User: What surface does the binder cover on this DUF393 domain-containing protein from Nitrospinota?

Target: MPPIEKPLLIYDGDCQLCTRLVRRGQHITKDRVDYAPFQETAPRFPEIAQARFEASVQLVLPSGEIFEGAEAVFRTLAMVPGRGRALRCYRKIPGFAWLSEVGYRWVSRNRKTISAWTRWL

Starting 64-residue minibinder: EEDFDELLDKLSDDEKIRVVGNALSLIALANDMPDDGDDDDEEFIKKVFKHKMKDIKEIIKKIQ

Co-folded model of the target and the binder:
């Protein structure tokens, strides 16, 4: 598998909420980060179990490092100058990471309901 | 390695609202403020975080 040249955020392409958030992320990060649905890209990353793709976004760096959940989101945003505060809080403030991942997991578990509530936005 | 699904399953609906609501509002605060590298902004977020953790402290003790 040739190494990737840019960070790659892998998301659930069948999730309407996820796709809407990815569009916003693409606008923010522009050409700094590539985005792909796991339905098209999972065979390229056999080290990531299908259940992990279904549970949360996955950020793959050119180094081979893989992040998921709230950390993946904050690291993706941190690639843009002026968007690194959430990641710094995640790394620096004891308990912030834990609370962020709890919040992320709740959103992920309720994504269908949240998508229905937010389609007018 | 915590199992966040197991943690969320242990909480009542009211406890979930308090924990998740605090988490989402803190994340929104961290993302909404421009990052100019000002330590005052990070210190402000740290203070808000301490208040939010205090608000949910008894819930956290229940699941430990």

Reply: The modelled site is a run of helices and short loops in the target's C-terminal half, where aromatic and aliphatic side chains lie among several arginines. All structures and effects on binding here are computed, not measured. Each candidate carries mutations in the binder and is compared with the working design, the best so far.

User: What does p.Glu2Asp + p.Ala30Gly + p.Asp35Glu do to the starting sequence?

Reply: These change two loop residues and one in helix 2, none with known contacts, since the model cannot place the starting binder reliably. Predicted binding is reduced. The candidate has no dependable placement either, so contacts offer no explanation.

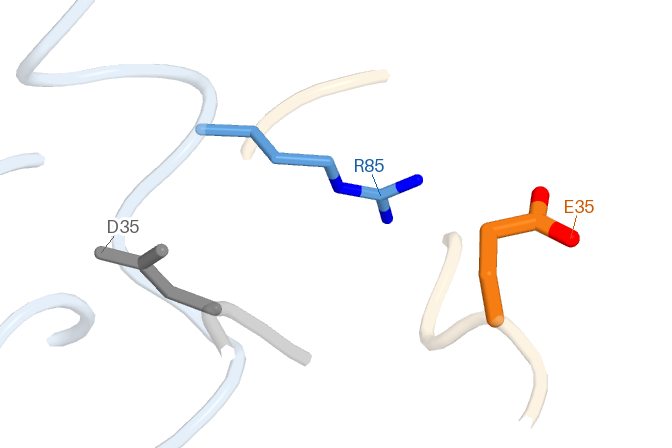
Position 35 in p.Asp35Glu, with the old binder overlaid on the new pose, shows the old side chain in gray, the new in orange and target Arg85 in blue. These views use one predicted model apiece and draw its polar contacts as dashes; the text follows the consensus of the predictions, so the two can differ.

User: And p.Glu2Met + p.Phe4Pro?

Reply: Glu2 is in the opening loop and Phe4 in helix 1, again without known partners. This candidate is far more likely to bind, by the model, and becomes the working design. Met2 makes a backbone hydrogen bond to target Trp98, while Pro4 rests against target Glu101, Val102 and Arg105. Proline suits the start of a helix and may help seat this end, though the two mutations share the credit.

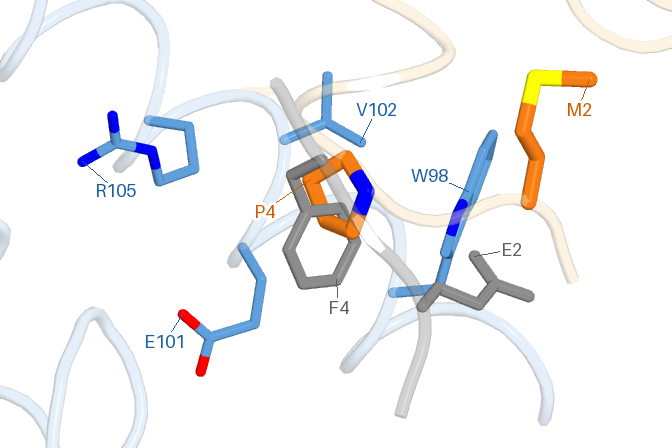
The p.Glu2Met + p.Phe4Pro mutations are shown with target Trp98, Glu101, Val102 and Arg105.

User: What about p.Phe49Tyr?

Reply: Phe49, in helix 3, lies against target Ile93, Pro94, Gly95, Phe96 and Leu99. Predicted binding drops. Tyrosine adds a hydrogen bond to the Pro94 backbone but loses Phe96, suggesting that its hydroxyl shifts the ring within a largely nonpolar patch.

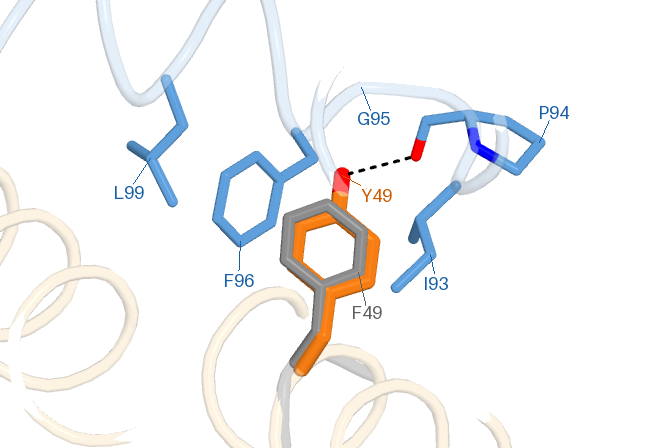
The p.Phe49Tyr mutation is shown with target Ile93, Pro94, Gly95, Phe96 and Leu99.

User: Suppose it comes paired, as p.Phe49Tyr + p.Ile56Asn?

Reply: Further along helix 3 from Phe49, Ile56 touches target Trp98 and Leu99. The pair is much less likely to bind, by the model. Tyr49 behaves as before, and Asn56 only grazes Leu99, although binder Met53 now reaches that residue. The loss exceeds that from tyrosine alone, so a polar amide probably suits this greasy spot poorly.

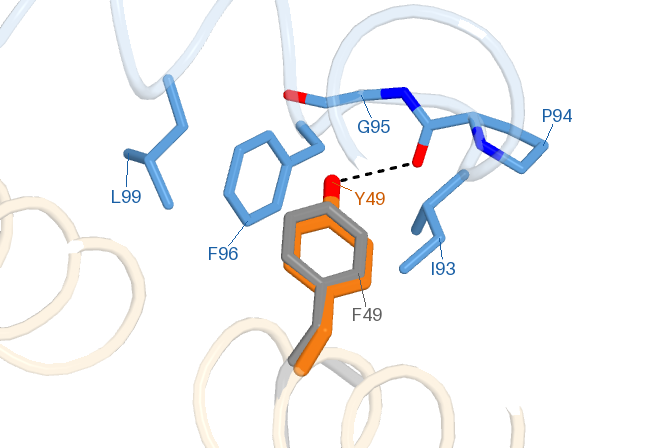
Position 49 in p.Phe49Tyr is drawn beside target Ile93 through Phe96 and Leu99.

User: How does p.Leu8Phe + p.Phe49Leu + p.Ile56Ala fare?

Reply: Leu8, in helix 1, contacts target Val102, Arg105, Trp106 and Arg109, while Phe49 and Ile56 cover the patch around target Leu99. Predicted binding falls sharply, and no reliable pose remains. Resizing three hydrophobic contacts at once may spoil the fit, but no single mutation can be blamed.

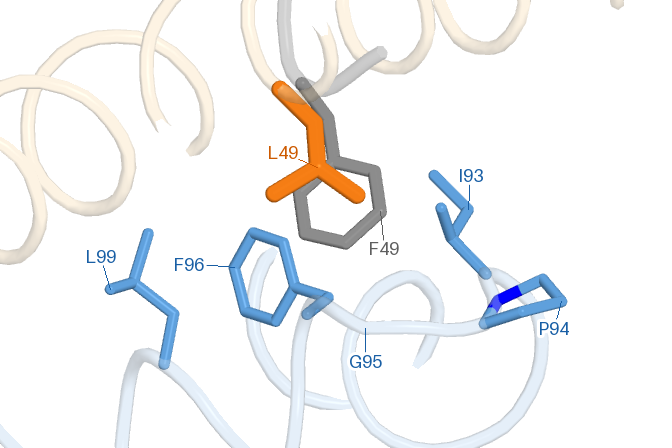
The p.Phe49Leu mutation appears with target Ile93 through Phe96 and Leu99.

User: What happens with p.Asp35Ser + p.Ile56Val?

Reply: Loop residue Asp35 touches target Gly82 and Arg85 and forms a salt bridge with Arg88; Ile56 meets target Trp98 and Leu99. Predicted binding is essentially unchanged, so neither mutation is kept. Val56 retains both partners, while Ser35 has no lasting contact. The Asp35 salt bridge seems dispensable, unless valine offsets its loss.

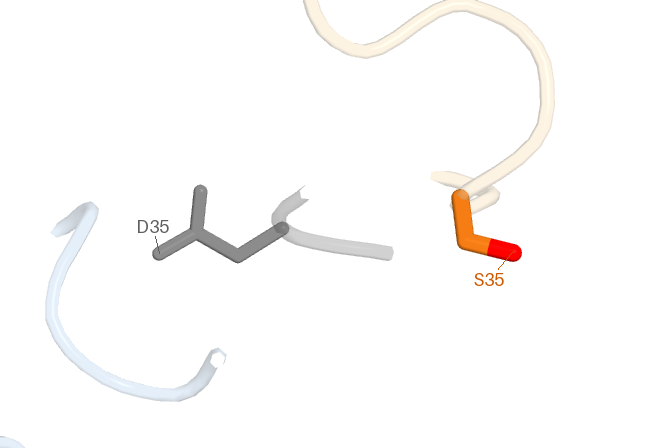
The p.Asp35Ser mutation is shown with the old binder overlaid on the new pose and no target residue near enough to draw.

User: And p.Glu1Arg + p.Leu8Met?

Reply: Glu1, at the binder's tip, leans on target Trp98, and Leu8 spans target Val102, Arg105, Trp106 and Arg109. By the model, this candidate is less likely to bind. Arg1 still touches Trp98, but Met8 keeps only Trp106 and Arg109. Branched leucine may fill the space better, or the added positive charge may be unwelcome on an arginine-rich face.

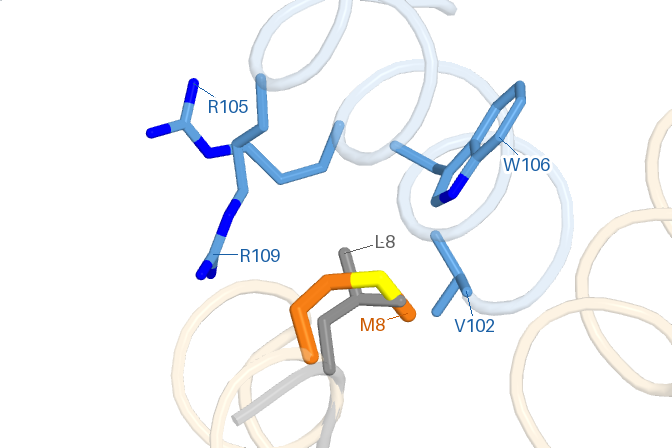
The p.Leu8Met mutation is drawn with target Val102, Arg105, Trp106 and Arg109.

User: What does p.Glu42Asp do?

Reply: Glu42, in helix 3, forms a salt bridge with target Arg88. Predicted binding improves, and the working design takes on Asp42. It pairs with both Arg85 and Arg88, and binder Met33 gains contact with Arg85. The shorter side chain apparently fits better beside these arginines.

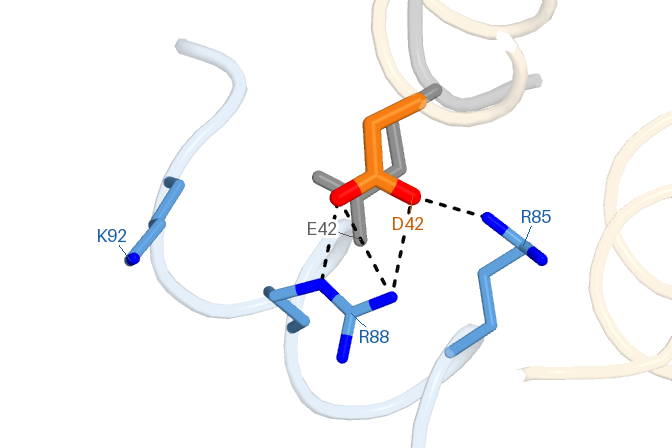
The p.Glu42Asp mutation is shown with target Arg85, Arg88 and Lys92.

User: How about p.Met33Ile + p.Lys46Glu + p.Ile56Val?

Reply: Loop residue Met33 touches target Arg85 and hydrogen-bonds to it through the backbone. In helix 3, Lys46 meets target Ile93, and Ile56 meets target Trp98 and Leu99. Predicted binding stays about level, and the working design stands. Ile33 and Glu46 preserve their contacts, perhaps because these rely on backbone and carbon atoms rather than a particular end group. Val56 keeps only Trp98, and binder Ile45 loses target Cys89.

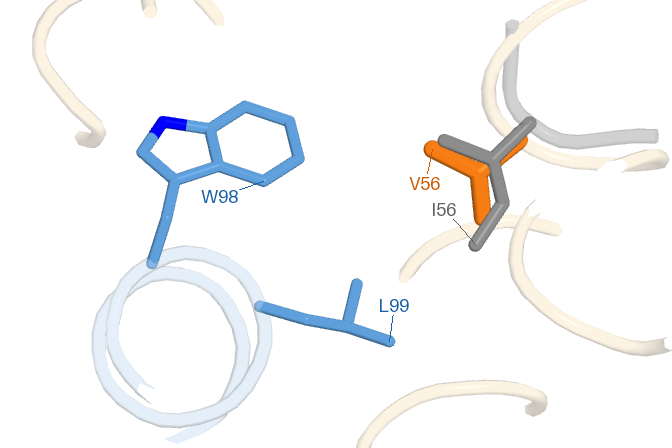
The p.Ile56Val mutation appears with target Trp98 and Leu99.

User: And p.Lys16Arg + p.Met33Ile?

Reply: Lys16, in helix 2, just brushes target Trp106, while Met33 lies against target Arg85. The candidate is about as likely to bind, by the model, and is not adopted. Arg16 makes fuller contact with Trp106, and Ile33 keeps the Arg85 interactions, so both positions appear tolerant of these substitutions.

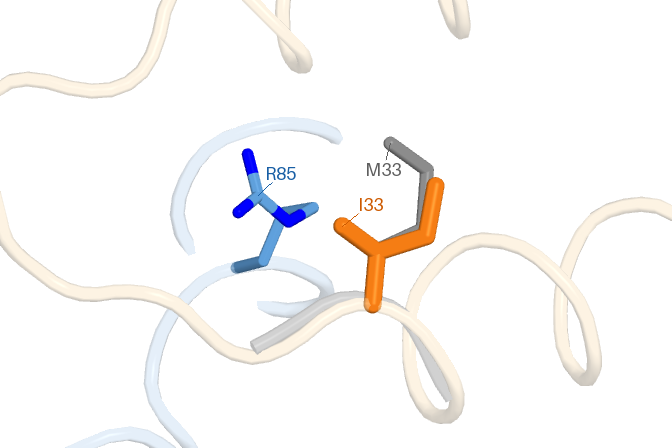
The p.Met33Ile mutation is drawn beside target Arg85.

User: What comes of p.Asp42Met?

Reply: Asp42 holds salt bridges to target Arg85 and Arg88. Predicted binding hardly moves, so aspartate stays. Met42 lies along target Arg88, Cys89, Lys92 and Ile93. Binder Ala30 gains a backbone hydrogen bond to Arg85, while binder Met33 stops packing against it. Nonpolar contact seems able to replace charge pairing here.

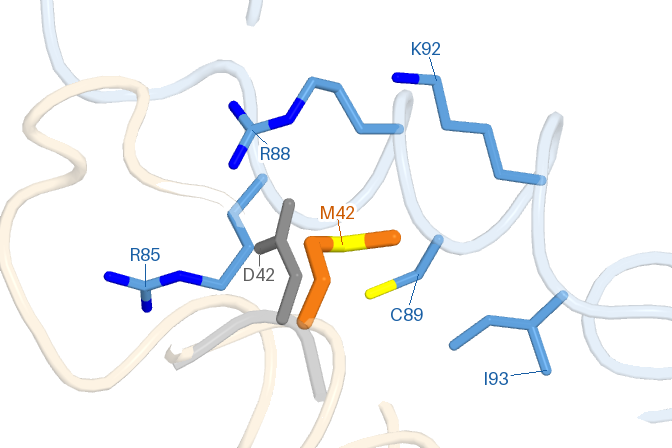
The p.Asp42Met mutation is shown with target Arg85, Arg88, Cys89, Lys92 and Ile93.

User: What about p.Asp5Glu + p.Asp9Val + p.Val20Pro?

Reply: In helix 1, Asp5 forms salt bridges with target Arg105 and Arg109, and Asp9 also pairs with Arg109. Val20, in helix 2, touches target Trp106. Predicted binding is greatly reduced, and the model no longer settles on a pose. Valine removes a charge partner and proline can break a helix midway, so either could contribute, as could the longer Glu5.

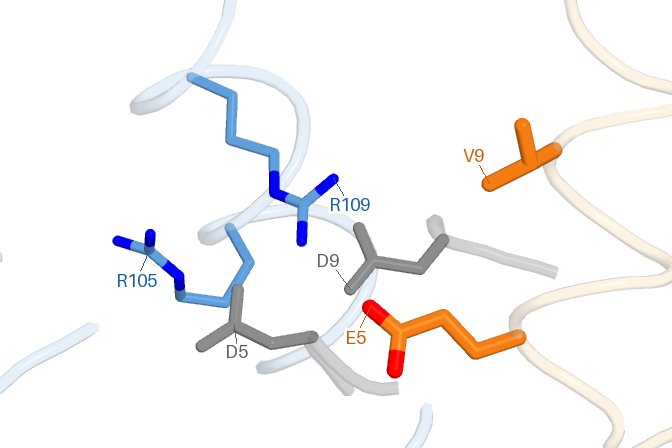
The p.Asp5Glu + p.Asp9Val mutations, overlaid on the earlier design's pose, appear with target Arg105 and Arg109.

User: And p.Glu1Ala + p.Ile27Trp + p.Asp41Glu?

Reply: Glu1 touches target Trp98, Ile27 in helix 2 meets target Phe74 and Ser100, and Asp41 in helix 3 pairs with target Arg85. The model makes this candidate less likely to bind. Ala1 retains its contact, and Trp27 adds target Gly103 and Tyr104 plus a hydrogen bond to Ser100, but Glu41 scarcely reaches Arg85. The lost salt bridge or the bulky ring may outweigh the extra contacts.

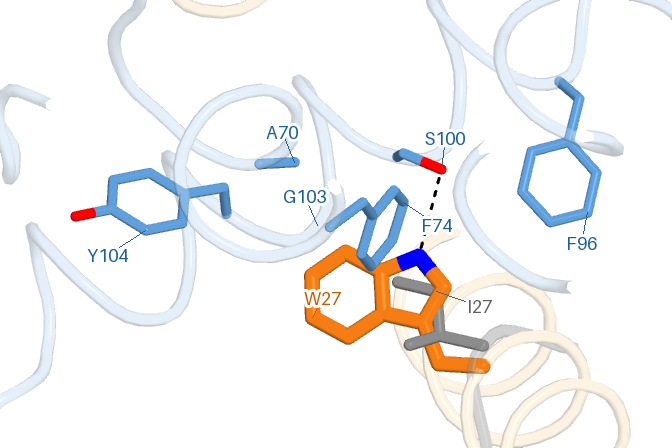
The p.Ile27Trp mutation is drawn with target Ala70, Phe74, Phe96, Ser100, Gly103 and Tyr104.

User: What does p.Pro4Tyr do?

Reply: In the working design, Pro4 contacts target Trp98, Glu101, Val102 and Arg105. Predicted binding suffers heavily. Tyr4 loses Trp98, as do binder Glu1 and Met2, and binder Leu8 loses Val102. A large ring seems to unseat this end of the binder, consistent with the starting design's uncertain placement when it has phenylalanine here.

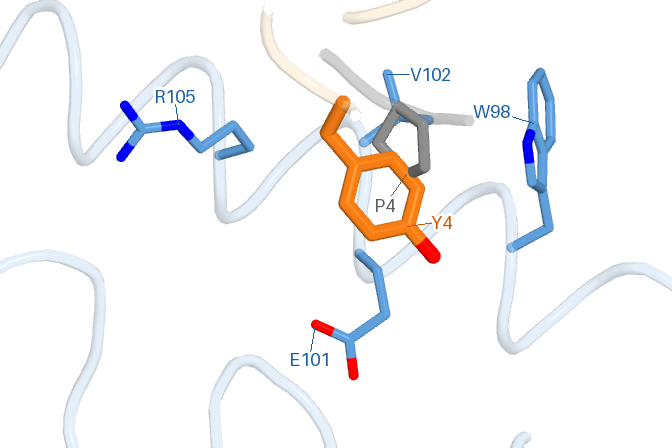
The p.Pro4Tyr mutation is shown with target Trp98, Glu101, Val102 and Arg105.

User: And in combination, as p.Pro4Tyr + p.Ala23Val?

Reply: Pro4 has those same partners, and Ala23, in helix 2, sits against target Leu99. This candidate is far less likely to bind, by the model, and has no trustworthy pose. Tyrosine alone already causes a large predicted loss but leaves a pose, so valine may add crowding at Leu99.

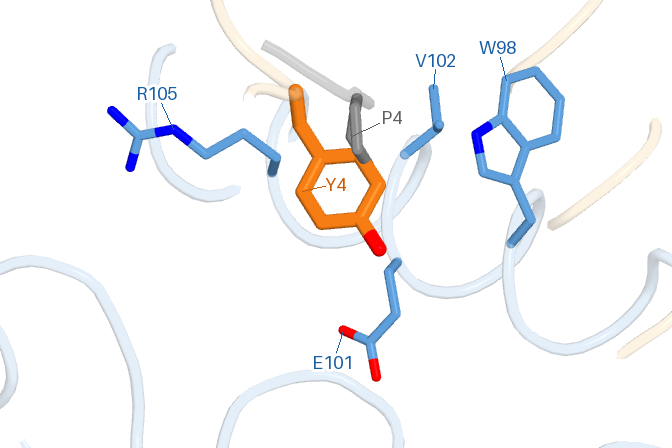
Position 4 in p.Pro4Tyr appears beside target Trp98, Glu101, Val102 and Arg105.

User: How does p.Ile17Ala + p.Asp32Ser + p.Ile56Val fare?

Reply: Ile17 and Asp32, in helix 2, have no persistent target contacts, while Ile56 touches target Trp98 and Leu99. Predicted binding is improved, and all three mutations enter the working design. Ala17 and Ser32 make no steady contact either, and Val56 keeps only Trp98. Binder Met53 gains target Gly95 and Leu99, while binder Lys16 comes near the like-charged target Arg109. The helices may settle differently, but the contacts do not clearly explain the gain, and valine's earlier combinations show no benefit.

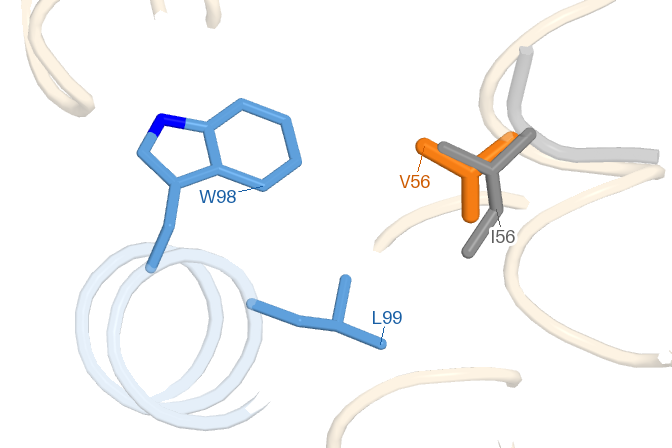
The p.Ile56Val mutation is drawn beside target Trp98 and Leu99.

User: Which design is best overall?

Reply: The one carrying p.Glu2Met + p.Phe4Pro + p.Ile17Ala + p.Asp32Ser + p.Glu42Asp + p.Ile56Val. It is far more likely to bind than the start, by the model, and its interface is predicted with confidence.

Final sequence: EMDPDELLDKLSDDEKARVVGNALSLIALANSMPDDGDDDDDEFIKKVFKHKMKDVKEIIKKIQ

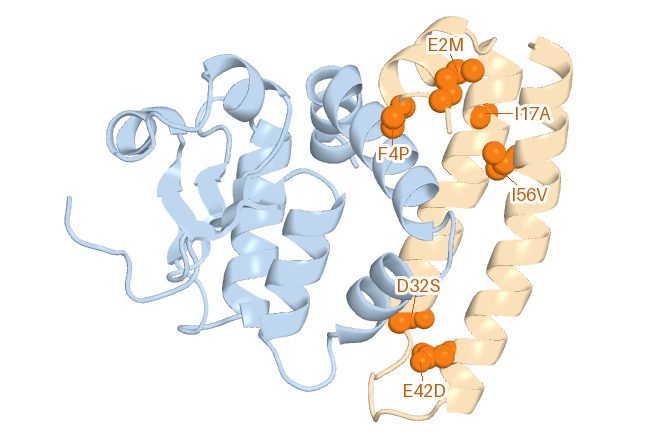
The final complex shows the target in pale blue, the binder in pale orange and the side chains that differ from the start as orange spheres.

User: So what does this target want from a binder?

Reply: The predictions favor a nonpolar center with acidic residues on either side. The clearest preferences are compact proline at binder position 4, against target Val102, and phenylalanine at 49, over target Ile93 through Phe96. Position 56 suits isoleucine or valine beside target Trp98. Binder Leu8, Val20, Ala23 and Ile27 extend the hydrophobic contact, though none is tested alone.

On one flank, binder Asp5 and Asp9 meet target Arg105 and Arg109. On the other, binder Asp41 pairs with target Arg85, and position 42 favors aspartate over glutamate, with methionine doing about as well as aspartate. Binder positions 33, 35 and 46 appear more forgiving.

The predictions argue against a large aromatic at 4, tyrosine at 49 and asparagine at 56. Less certainly, they disfavor proline within helix 2, added bulk at 23 or 27, and removing the acids that face the arginines of the target's Arg105 and Arg109 flank.